Scientist: This site on an actinomycete polyketide synthase mixes exposed hydrophobic side chains with acidic ones. How does an antibody Fv cover greasy surface while accommodating charges that prefer water?

The target sequence is: MLSAIVVNRMEPRYADRVAGLFADLDATDFPARMGTRRRELFAFDGVYLHIQDFPDSDGLAVIDEAWRDADPRFVKICADLTPIVPPYDDTCVAHEDHIAVRSYAWEQS

The starting Fv is: VH: EVQLVQSGAEVKKPGSSVKVSCKASGGVFLMDSISWVRQAPGQGLEWMGGIIILFGKTNYAQKFQGRVTITADESTSTAYMELSSLRSEDTAVYYCARSFSNHSGGIDSWGQGTLVTVSS VL: NFMLTQPHSVSESPGKTVTISCTRSSGSIRSRSVYWYQQRPGSAPTTVIYRNNKRPSGVPDRFSGSIDSSSNSASLTISGLKTEDEADYYCQSAESRGFYLVFGGGTKLTVL

Backbone model:
């Protein structure tokens, strides 16, 4: 199981509203259909981190397929987040530009 | 099935503008990006610019900056490309091209092309 | 900021294998995926390879794509050549960040 980490901007006042949007999504069967086993949201000084755990090691491919499938619930939350969770900077244009690159991993056996 | 249907051929005078439309069907338009790619007679493919529809974010090739405007209308699932200050070397077939999944890396579907002829 | 260079033309006999190269001038060929497009005369392009080596539905498995980091290039390989494969072929990649597509100059494939 490997985490995928999405990085964006978010003003602190939106943190509860964003959490509510995901809570509504996570009350449906969509996370199970997408393969999300765990979700955590972090905010640090205007930086937004969205961590998802998947059963497979290729979280980018899972997120990629979610965008391609375009489930109405996924489309809606992406649209609702766009005005309050903007890109980290001008170079983050497509969805893959927002995903952190893993530079190290260690796990105790 | 995803299809892109473009507006018909146009004949324009130098100095005028052209606006080409591209209607998408199938898929979810909001989740896509649209590129405009042109091909002069006997020449290769040249990227002009594009739009990430969900974010309303456009980018243009430097060669066309200031002359090209790309827009999208979500309610009609239609993208537009307007090229101003036309010259004879702008005679080309203009393609709209669609990437599903909001990818900036490549093209999944192509429109049929729109011939724009610029002559006096 | 980079260019993709393809041979201007290639030719080969039916039943044989051809490889079309696509060399990136600066930055890593692996920084963004490579796509391949087929364009028959008078027609719009169609996608035959996406994300380096994947085939869209309906594209024969005799079409394959590959990446070579050491030569900083991509390749389209067509085995079991058929006369219907005669077309122009374009590779395409993107800038490492943002929305900017870069096409190769195109390769005319003749099947003799």
């Amino acid at each position: 199981m490997l985490s995928a980490i999405v990085v964006n901007r978010m003003e602190p006042r939106y943190a509860d509203r964003v959490a509510g949007l995901f809570a509504d999504l996570d009350a449906t069967d969509f996370p199970a259909r997408m393969g999300t086993r765990r979700r955590e949201l972090f905010a640090f000084d205007g930086v937004y981190l969205h961590i998802q755990d998947f059963p497979d090691s290729d979280g980018l491919a899972v997120i990629d397929e979610a965008w391609r499938d375009a489930d109405p619930r996924f489309v809606k939350i992406c649209a609702d987040l766009t005005p309050i969770v903007p890109p980290y900077d001008d170079t983050c244009v497509a969805h893959e530009d927002h995903i952190a690159v893993r530079s190290y991993a260690w796990e105790q056996s | 099935e995803v299809q892109l249907v473009q507006s018909g051929a146009e004949v324009k005078k130098p100095g005028s503008s052209v606006k080409v439309s591209c209607k998408a069907s199938g898929g979810v338009f909001l989740m896509d990006s649209i590129s405009w790619v042109r091909q002069a007679p006997g020449q290769g493919l040249e990227w002009m610019g594009g739009i990430i529809i969900l974010f309303g974010k456009t980018n243009y090739a430097q060669k066309f900056q200031g002359r090209v405007t790309i827009t999208a209308d979500e309610s009609t699932s239609t993208a537009y490309m307007e090229l101003s200050s036309l010259r004879s070397e702008d005679t080309a077939v203009y393609y709209c091209a669609r990437s599903f999944s909001n990818h900036s890396g490549g093209i999944d579907s192509w429109g049929q092309g729109t011939l724009v002829t610029v002559s006096s | 900021n980079f260019m993709l260079t393809q041979p201007h033309s290639v030719s080969e006999s039916p039943g044989k294998t051809v490889t079309i190269s696509c060399t990136r001038s600066s930055g890593s060929i692996r920084s963004r995926s490579v796509y391949w497009y087929q364009q028959r005369p008078g027609s719009a392009p169609t996608t035959v390879i996406y994300r380096n080596n994947k085939r869209p539905s309906g594209v024969p498995d005799r079409f394959s794509g590959s990446i070579d980091s050491s030569s900083n290039s991509a390749s389209l390989t067509i085995s079991g050549l058929k006369t219907e494969d005669e077309a122009d072929y374009y590779c395409q990649s993107a800038e490492s960040r943002g929305f900017y597509l870069v096409f190769g100059g195109g390769t005319k494939l003749t099947v003799l």

Colleague: The structures and binding effects here are computed, so experiments might show something different. H: and L: mark the binder's heavy and light chains, each numbered sequentially, and unprefixed residues are the target's. Each trial modifies the incumbent, the best design so far.

Scientist: H:Lys57 in CDR-H2 hydrogen-bonds to the Asp90 backbone and rests against Val93. How does H:K57N fare against the starting design?

Colleague: It is predicted to fare worse and is dropped. No reliable pose emerges, but asparagine may be too short to reach those partners.

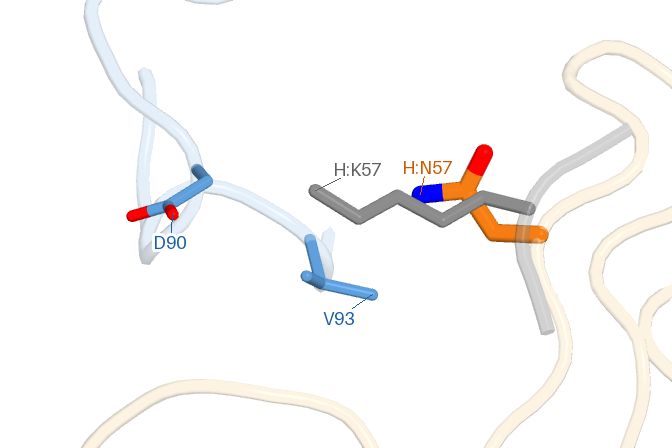
H:K57N near target Asp90 and Val93, with the old side chain gray, the new one orange and target residues blue. Dashes in these pictures mark polar contacts in a single prediction; only those that persist from model to model count as bonds in the text.

Scientist: H:Leu30 in CDR-H1 grazes Val75 and Ala79, while H:Ile52 in CDR-H2 contacts Val93. Is the effect of H:L30G with H:I52L positive, negative or null?

Colleague: Negative for predicted affinity, so the start stays. The binding geometry is uncertain. Glycine removes a hydrophobic side chain and leucine moves a branch point, and either could be responsible.

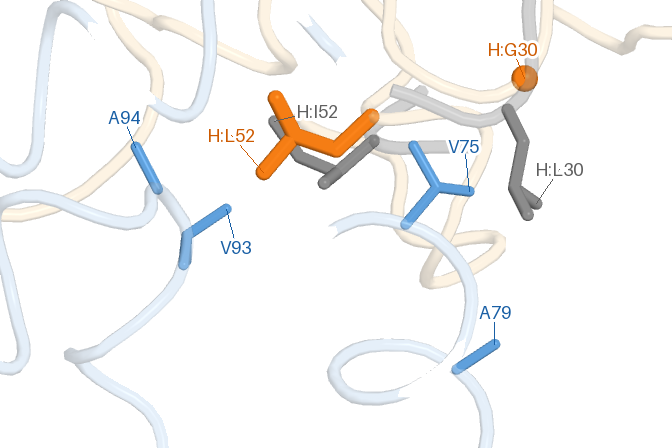
H:I52L and H:L30G with target Val75, Ala79, Val93 and Ala94.

Scientist: H:Asn102 in CDR-H3 lies against Trp67, and L:Arg32 in CDR-L1 forms a salt bridge with Asp97. Does H:N102Y with L:R32I cost any binding?

Colleague: Yes, predicted binding is lost, and neither is kept. There is no trustworthy pose. Isoleucine cannot form the salt bridge and tyrosine may crowd its neighbours, but their effects are not separated.

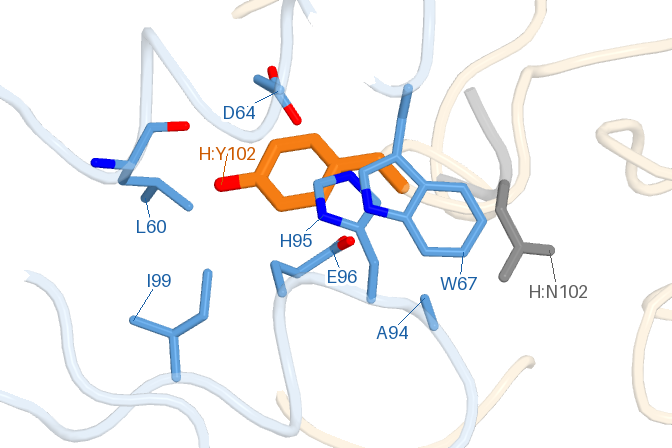
H:N102Y, laid onto the earlier design's pose, among target residues including Asp64, Trp67, His95 and Glu96.

Scientist: H:Met31 in CDR-H1 touches Trp67, Phe74 and Val75. Evaluate the effect of H:M31F.

Colleague: Predicted affinity increases, making this the incumbent. The ring keeps those partners and adds Ala70 and Cys78, probably filling the hydrophobic patch more fully. Elsewhere, H:Leu30 gains packing with Ala79, H:Phe55 with Pro87 and H:Asn102 with His95, although hydrogen bonds from H:Lys57 to Asp90 and H:Ser101 to His95 disappear.

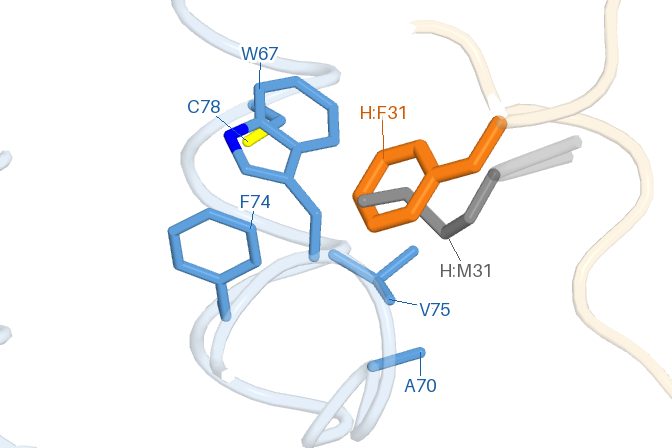
H:M31F with target Trp67, Ala70, Phe74, Val75 and Cys78.

Scientist: H:Leu30 now sits against Ala79. Is the H:L30V version a better binder than the incumbent?

Colleague: No, it is predicted to be far poorer, so leucine stays. Valine's shorter reach could matter, though without a dependable pose that is conjecture.

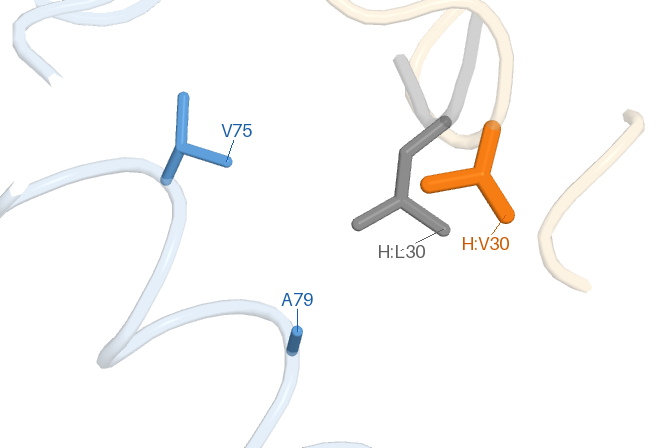
H:L30V beside target Val75 and Ala79.

Scientist: H:Phe31 contacts Trp67, Ala70, Phe74, Val75 and Cys78. How does H:F31N fare?

Colleague: Far worse in the predictions, and it is discarded. Its placement is unresolved, but a small polar amide presumably suits this greasy patch poorly.

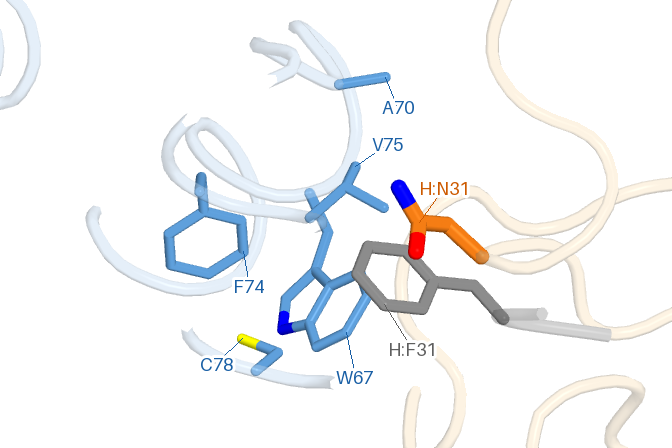
H:F31N with target Trp67, Ala70, Phe74, Val75 and Cys78.

Scientist: H:L30I swaps the leucine against Ala79 for its isomer. Is the effect positive, negative or null?

Colleague: Negative, as modelled, so the incumbent stands. Isoleucine contacts Val75 instead. Like valine, it branches next to the backbone, which may fit this position less well.

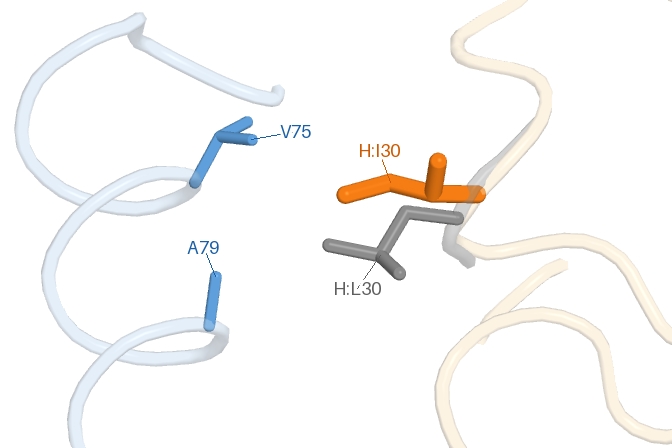
H:L30I beside target Val75 and Ala79.

Scientist: H:Phe31 covers the patch around Phe74, and H:Asn102 touches His95. Does H:F31M with H:N102S cost anything?

Colleague: Yes, computed binding falls, and both are dropped. Methionine misses Ala70, and H:Leu30 leaves Ala79. Yet serine contacts Trp67 and His95, hydrogen-bonds to Asp64 and pairs backbones with Glu96. Losing the ring may outweigh that, though this trial cannot apportion the loss.

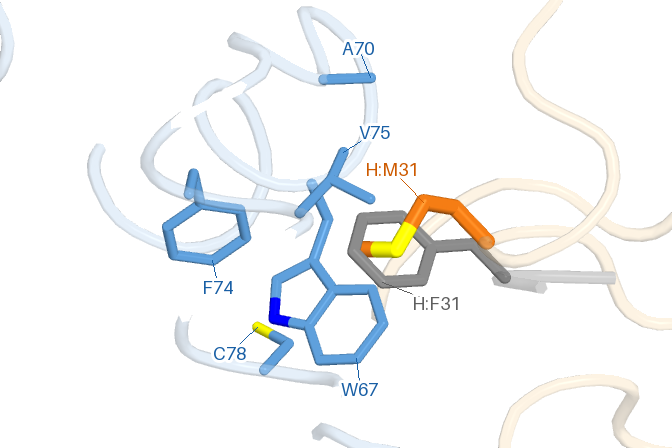
H:F31M with target Trp67, Ala70, Phe74, Val75 and Cys78.

Scientist: H:Phe55 in CDR-H2 meets Thr82, Pro87 and His98, while H:Phe100 in CDR-H3 only brushes Arg68. Evaluate H:F55Y with H:F100Y.

Colleague: Modelled affinity increases, and both substitutions are carried forward. H:Tyr55 keeps Thr82 and Pro87 but loses His98, and H:Tyr100 still just brushes Arg68. The contacts do not explain the gain, and neither hydroxyl can take sole credit.

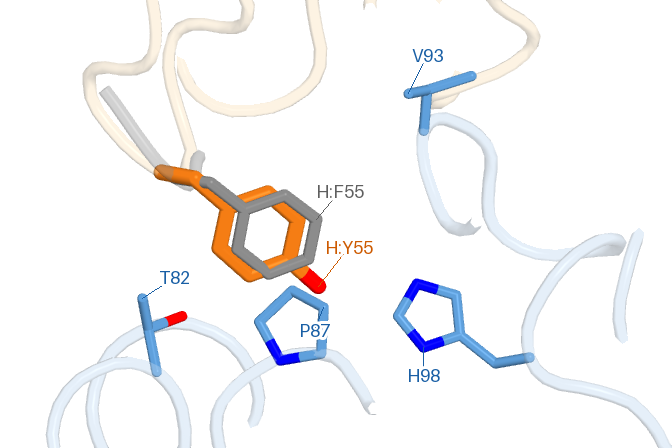
H:F55Y with target Thr82, Pro87, Val93 and His98.

Scientist: H:Ser104 in CDR-H3 hardly reaches Ala94. Is the H:S104P version a better binder?

Colleague: Yes, it is predicted to be better and becomes the incumbent. Proline nestles against Val93 and Ala94 in a target loop. Its nonpolar ring probably suits them, and may also stiffen CDR-H3.

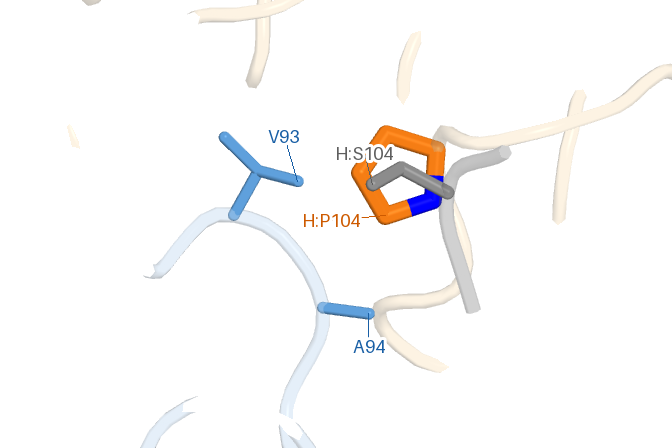
H:S104P beside target Val93 and Ala94.

Scientist: H:Phe31 still spans its hydrophobic patch, while L:Arg97 in CDR-L3 contacts Thr91 and forms a salt bridge with Asp90. How does H:F31I with L:R97N fare?

Colleague: It is expected to fare far worse, so neither is retained. Isoleucine loses Phe74 and Cys78, and asparagine finds no lasting target contact. Reduced packing and the missing charge pair may both contribute.

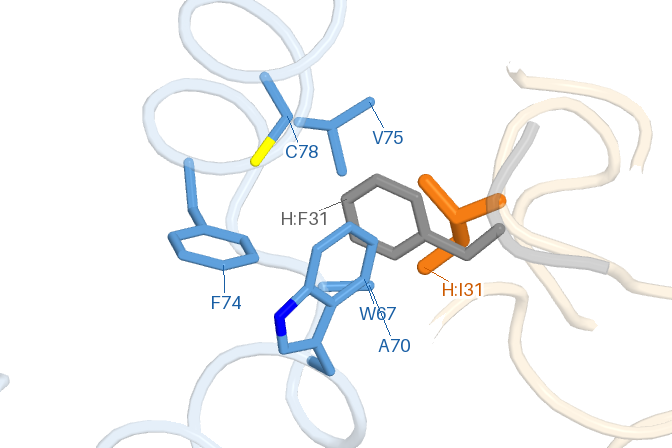
H:F31I with target Trp67, Ala70, Phe74, Val75 and Cys78.

Scientist: H:His103 in CDR-H3 leans on His95 and hydrogen-bonds to it, Asp64 and Glu96. Is the effect of H:H103R positive, negative or null?

Colleague: Positive for predicted affinity, and arginine joins the incumbent. It forms salt bridges with Asp64 and Glu96, hydrogen-bonds to His95 and lies against Ala94. A full positive charge probably complements those acids better than a mostly neutral histidine.

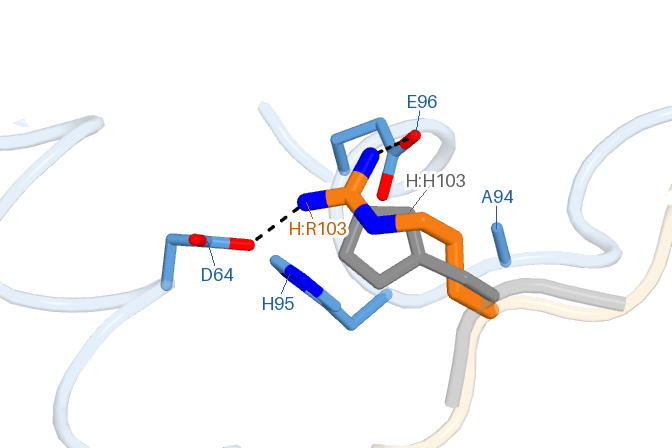
H:H103R with target Asp64, Ala94, His95 and Glu96.

Scientist: H:Tyr55 rests on Thr82 and Pro87, while L:Arg32 pairs with Asp97 and hydrogen-bonds to the Thr91 backbone. Does H:Y55F with L:R32Y cost anything?

Colleague: Yes, a great deal of predicted binding, so both are rejected. H:Phe55 keeps its neighbours and regains His98, but L:Tyr32 has no stable partner, and L:Arg97 and L:Gly98 let go of Asp90. That suggests a loosened light-chain grip, although the substitutions are not tested apart.

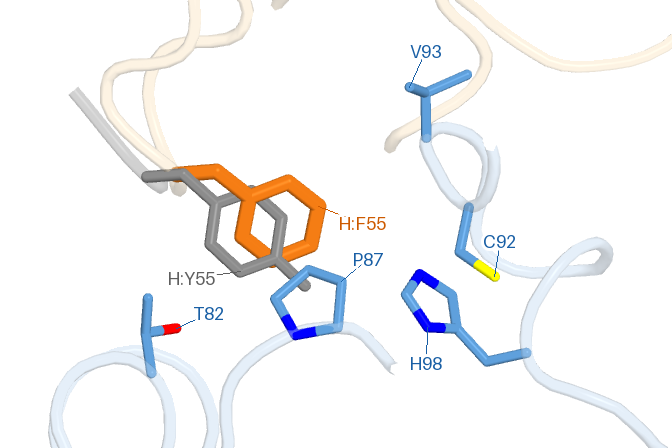
H:Y55F with target Thr82, Pro87, Cys92, Val93 and His98.

Scientist: H:Asn102 now contacts Trp67 and His95, sharing a backbone hydrogen bond with the latter. Evaluate H:N102S alone.

Colleague: Computed affinity decreases sharply, so asparagine stays. Serine still touches His95 but loses Trp67 and the backbone bond, and H:Ser101 leaves Arg68. CDR-H2 gains contacts while the light chain sheds some, so asparagine may help seat the whole Fv. Serine makes more contacts alongside H:F31M, yet that variant also falls behind.

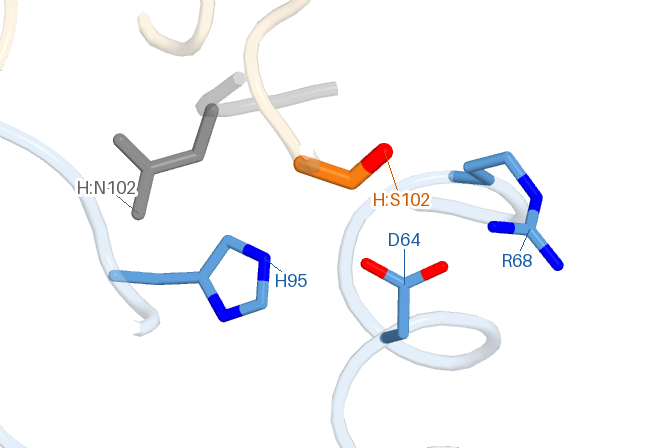
H:N102S, with the old binder laid onto the new pose, near target Asp64, Arg68 and His95.

Scientist: H:Arg103 bridges Asp64 and Glu96 and contacts Ala94 and His95. Is the H:R103K version a better binder?

Colleague: No, it is modelled as poorer, and arginine remains. Lysine keeps the salt bridges and touches His95, but loses the hydrogen bond to it and the Ala94 contact. Arginine's broad guanidinium group seems to offer more than charge alone.

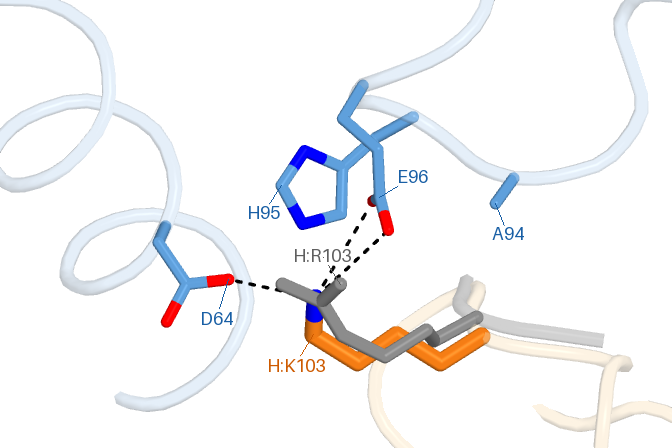
H:R103K with target Asp64, Ala94, His95 and Glu96.

Scientist: H:Tyr55 lies against Thr82 and Pro87. How does H:Y55W fare?

Colleague: About equally in the predictions, so tyrosine is kept. Tryptophan touches the same residues, suggesting that there is room for a larger ring but little use for it.

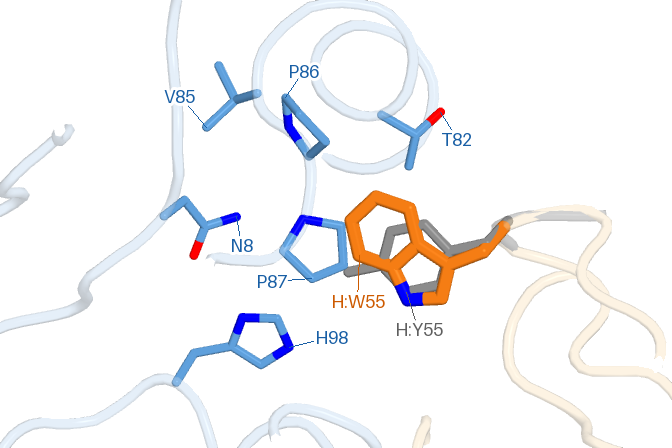
H:Y55W among target residues including Thr82, Pro87 and His98.

Scientist: Which design is best overall?

Colleague: The one carrying H:M31F, H:F55Y, H:F100Y, H:H103R and H:S104P. It is predicted to bind far better than the start, with a confidently modelled interface.

Its sequence is: VH: EVQLVQSGAEVKKPGSSVKVSCKASGGVFLFDSISWVRQAPGQGLEWMGGIIILYGKTNYAQKFQGRVTITADESTSTAYMELSSLRSEDTAVYYCARSYSNRPGGIDSWGQGTLVTVSS VL: NFMLTQPHSVSESPGKTVTISCTRSSGSIRSRSVYWYQQRPGSAPTTVIYRNNKRPSGVPDRFSGSIDSSSNSASLTISGLKTEDEADYYCQSAESRGFYLVFGGGTKLTVL

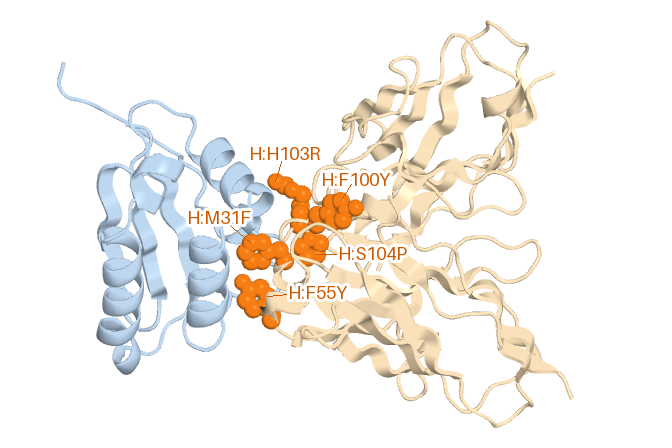
The final complex, with the target pale blue, the binder pale orange and side chains that differ from the start as orange spheres.

Scientist: What does this target want from a binder?

Colleague: On the hydrophobic side, the predictions favor the aromatic H:Phe31 against the helical patch around Trp67 and Phe74, H:Leu30 on Ala79, and a ring such as H:Tyr55 over Thr82 and Pro87. In CDR-H3 they favor H:Asn102 against Trp67 and His95, H:Arg103 between Asp64 and Glu96, and H:Pro104 on Val93 and Ala94. L:Arg32 and L:Arg97 appear worth keeping opposite Asp97 and Asp90, though that evidence comes from paired substitutions.

They disfavor smaller or polar replacements for H:Phe31, valine or isoleucine for H:Leu30, serine for H:Asn102 and lysine for H:Arg103. Even when a substitution preserves charge or hydrophobicity, its shape can lower predicted binding.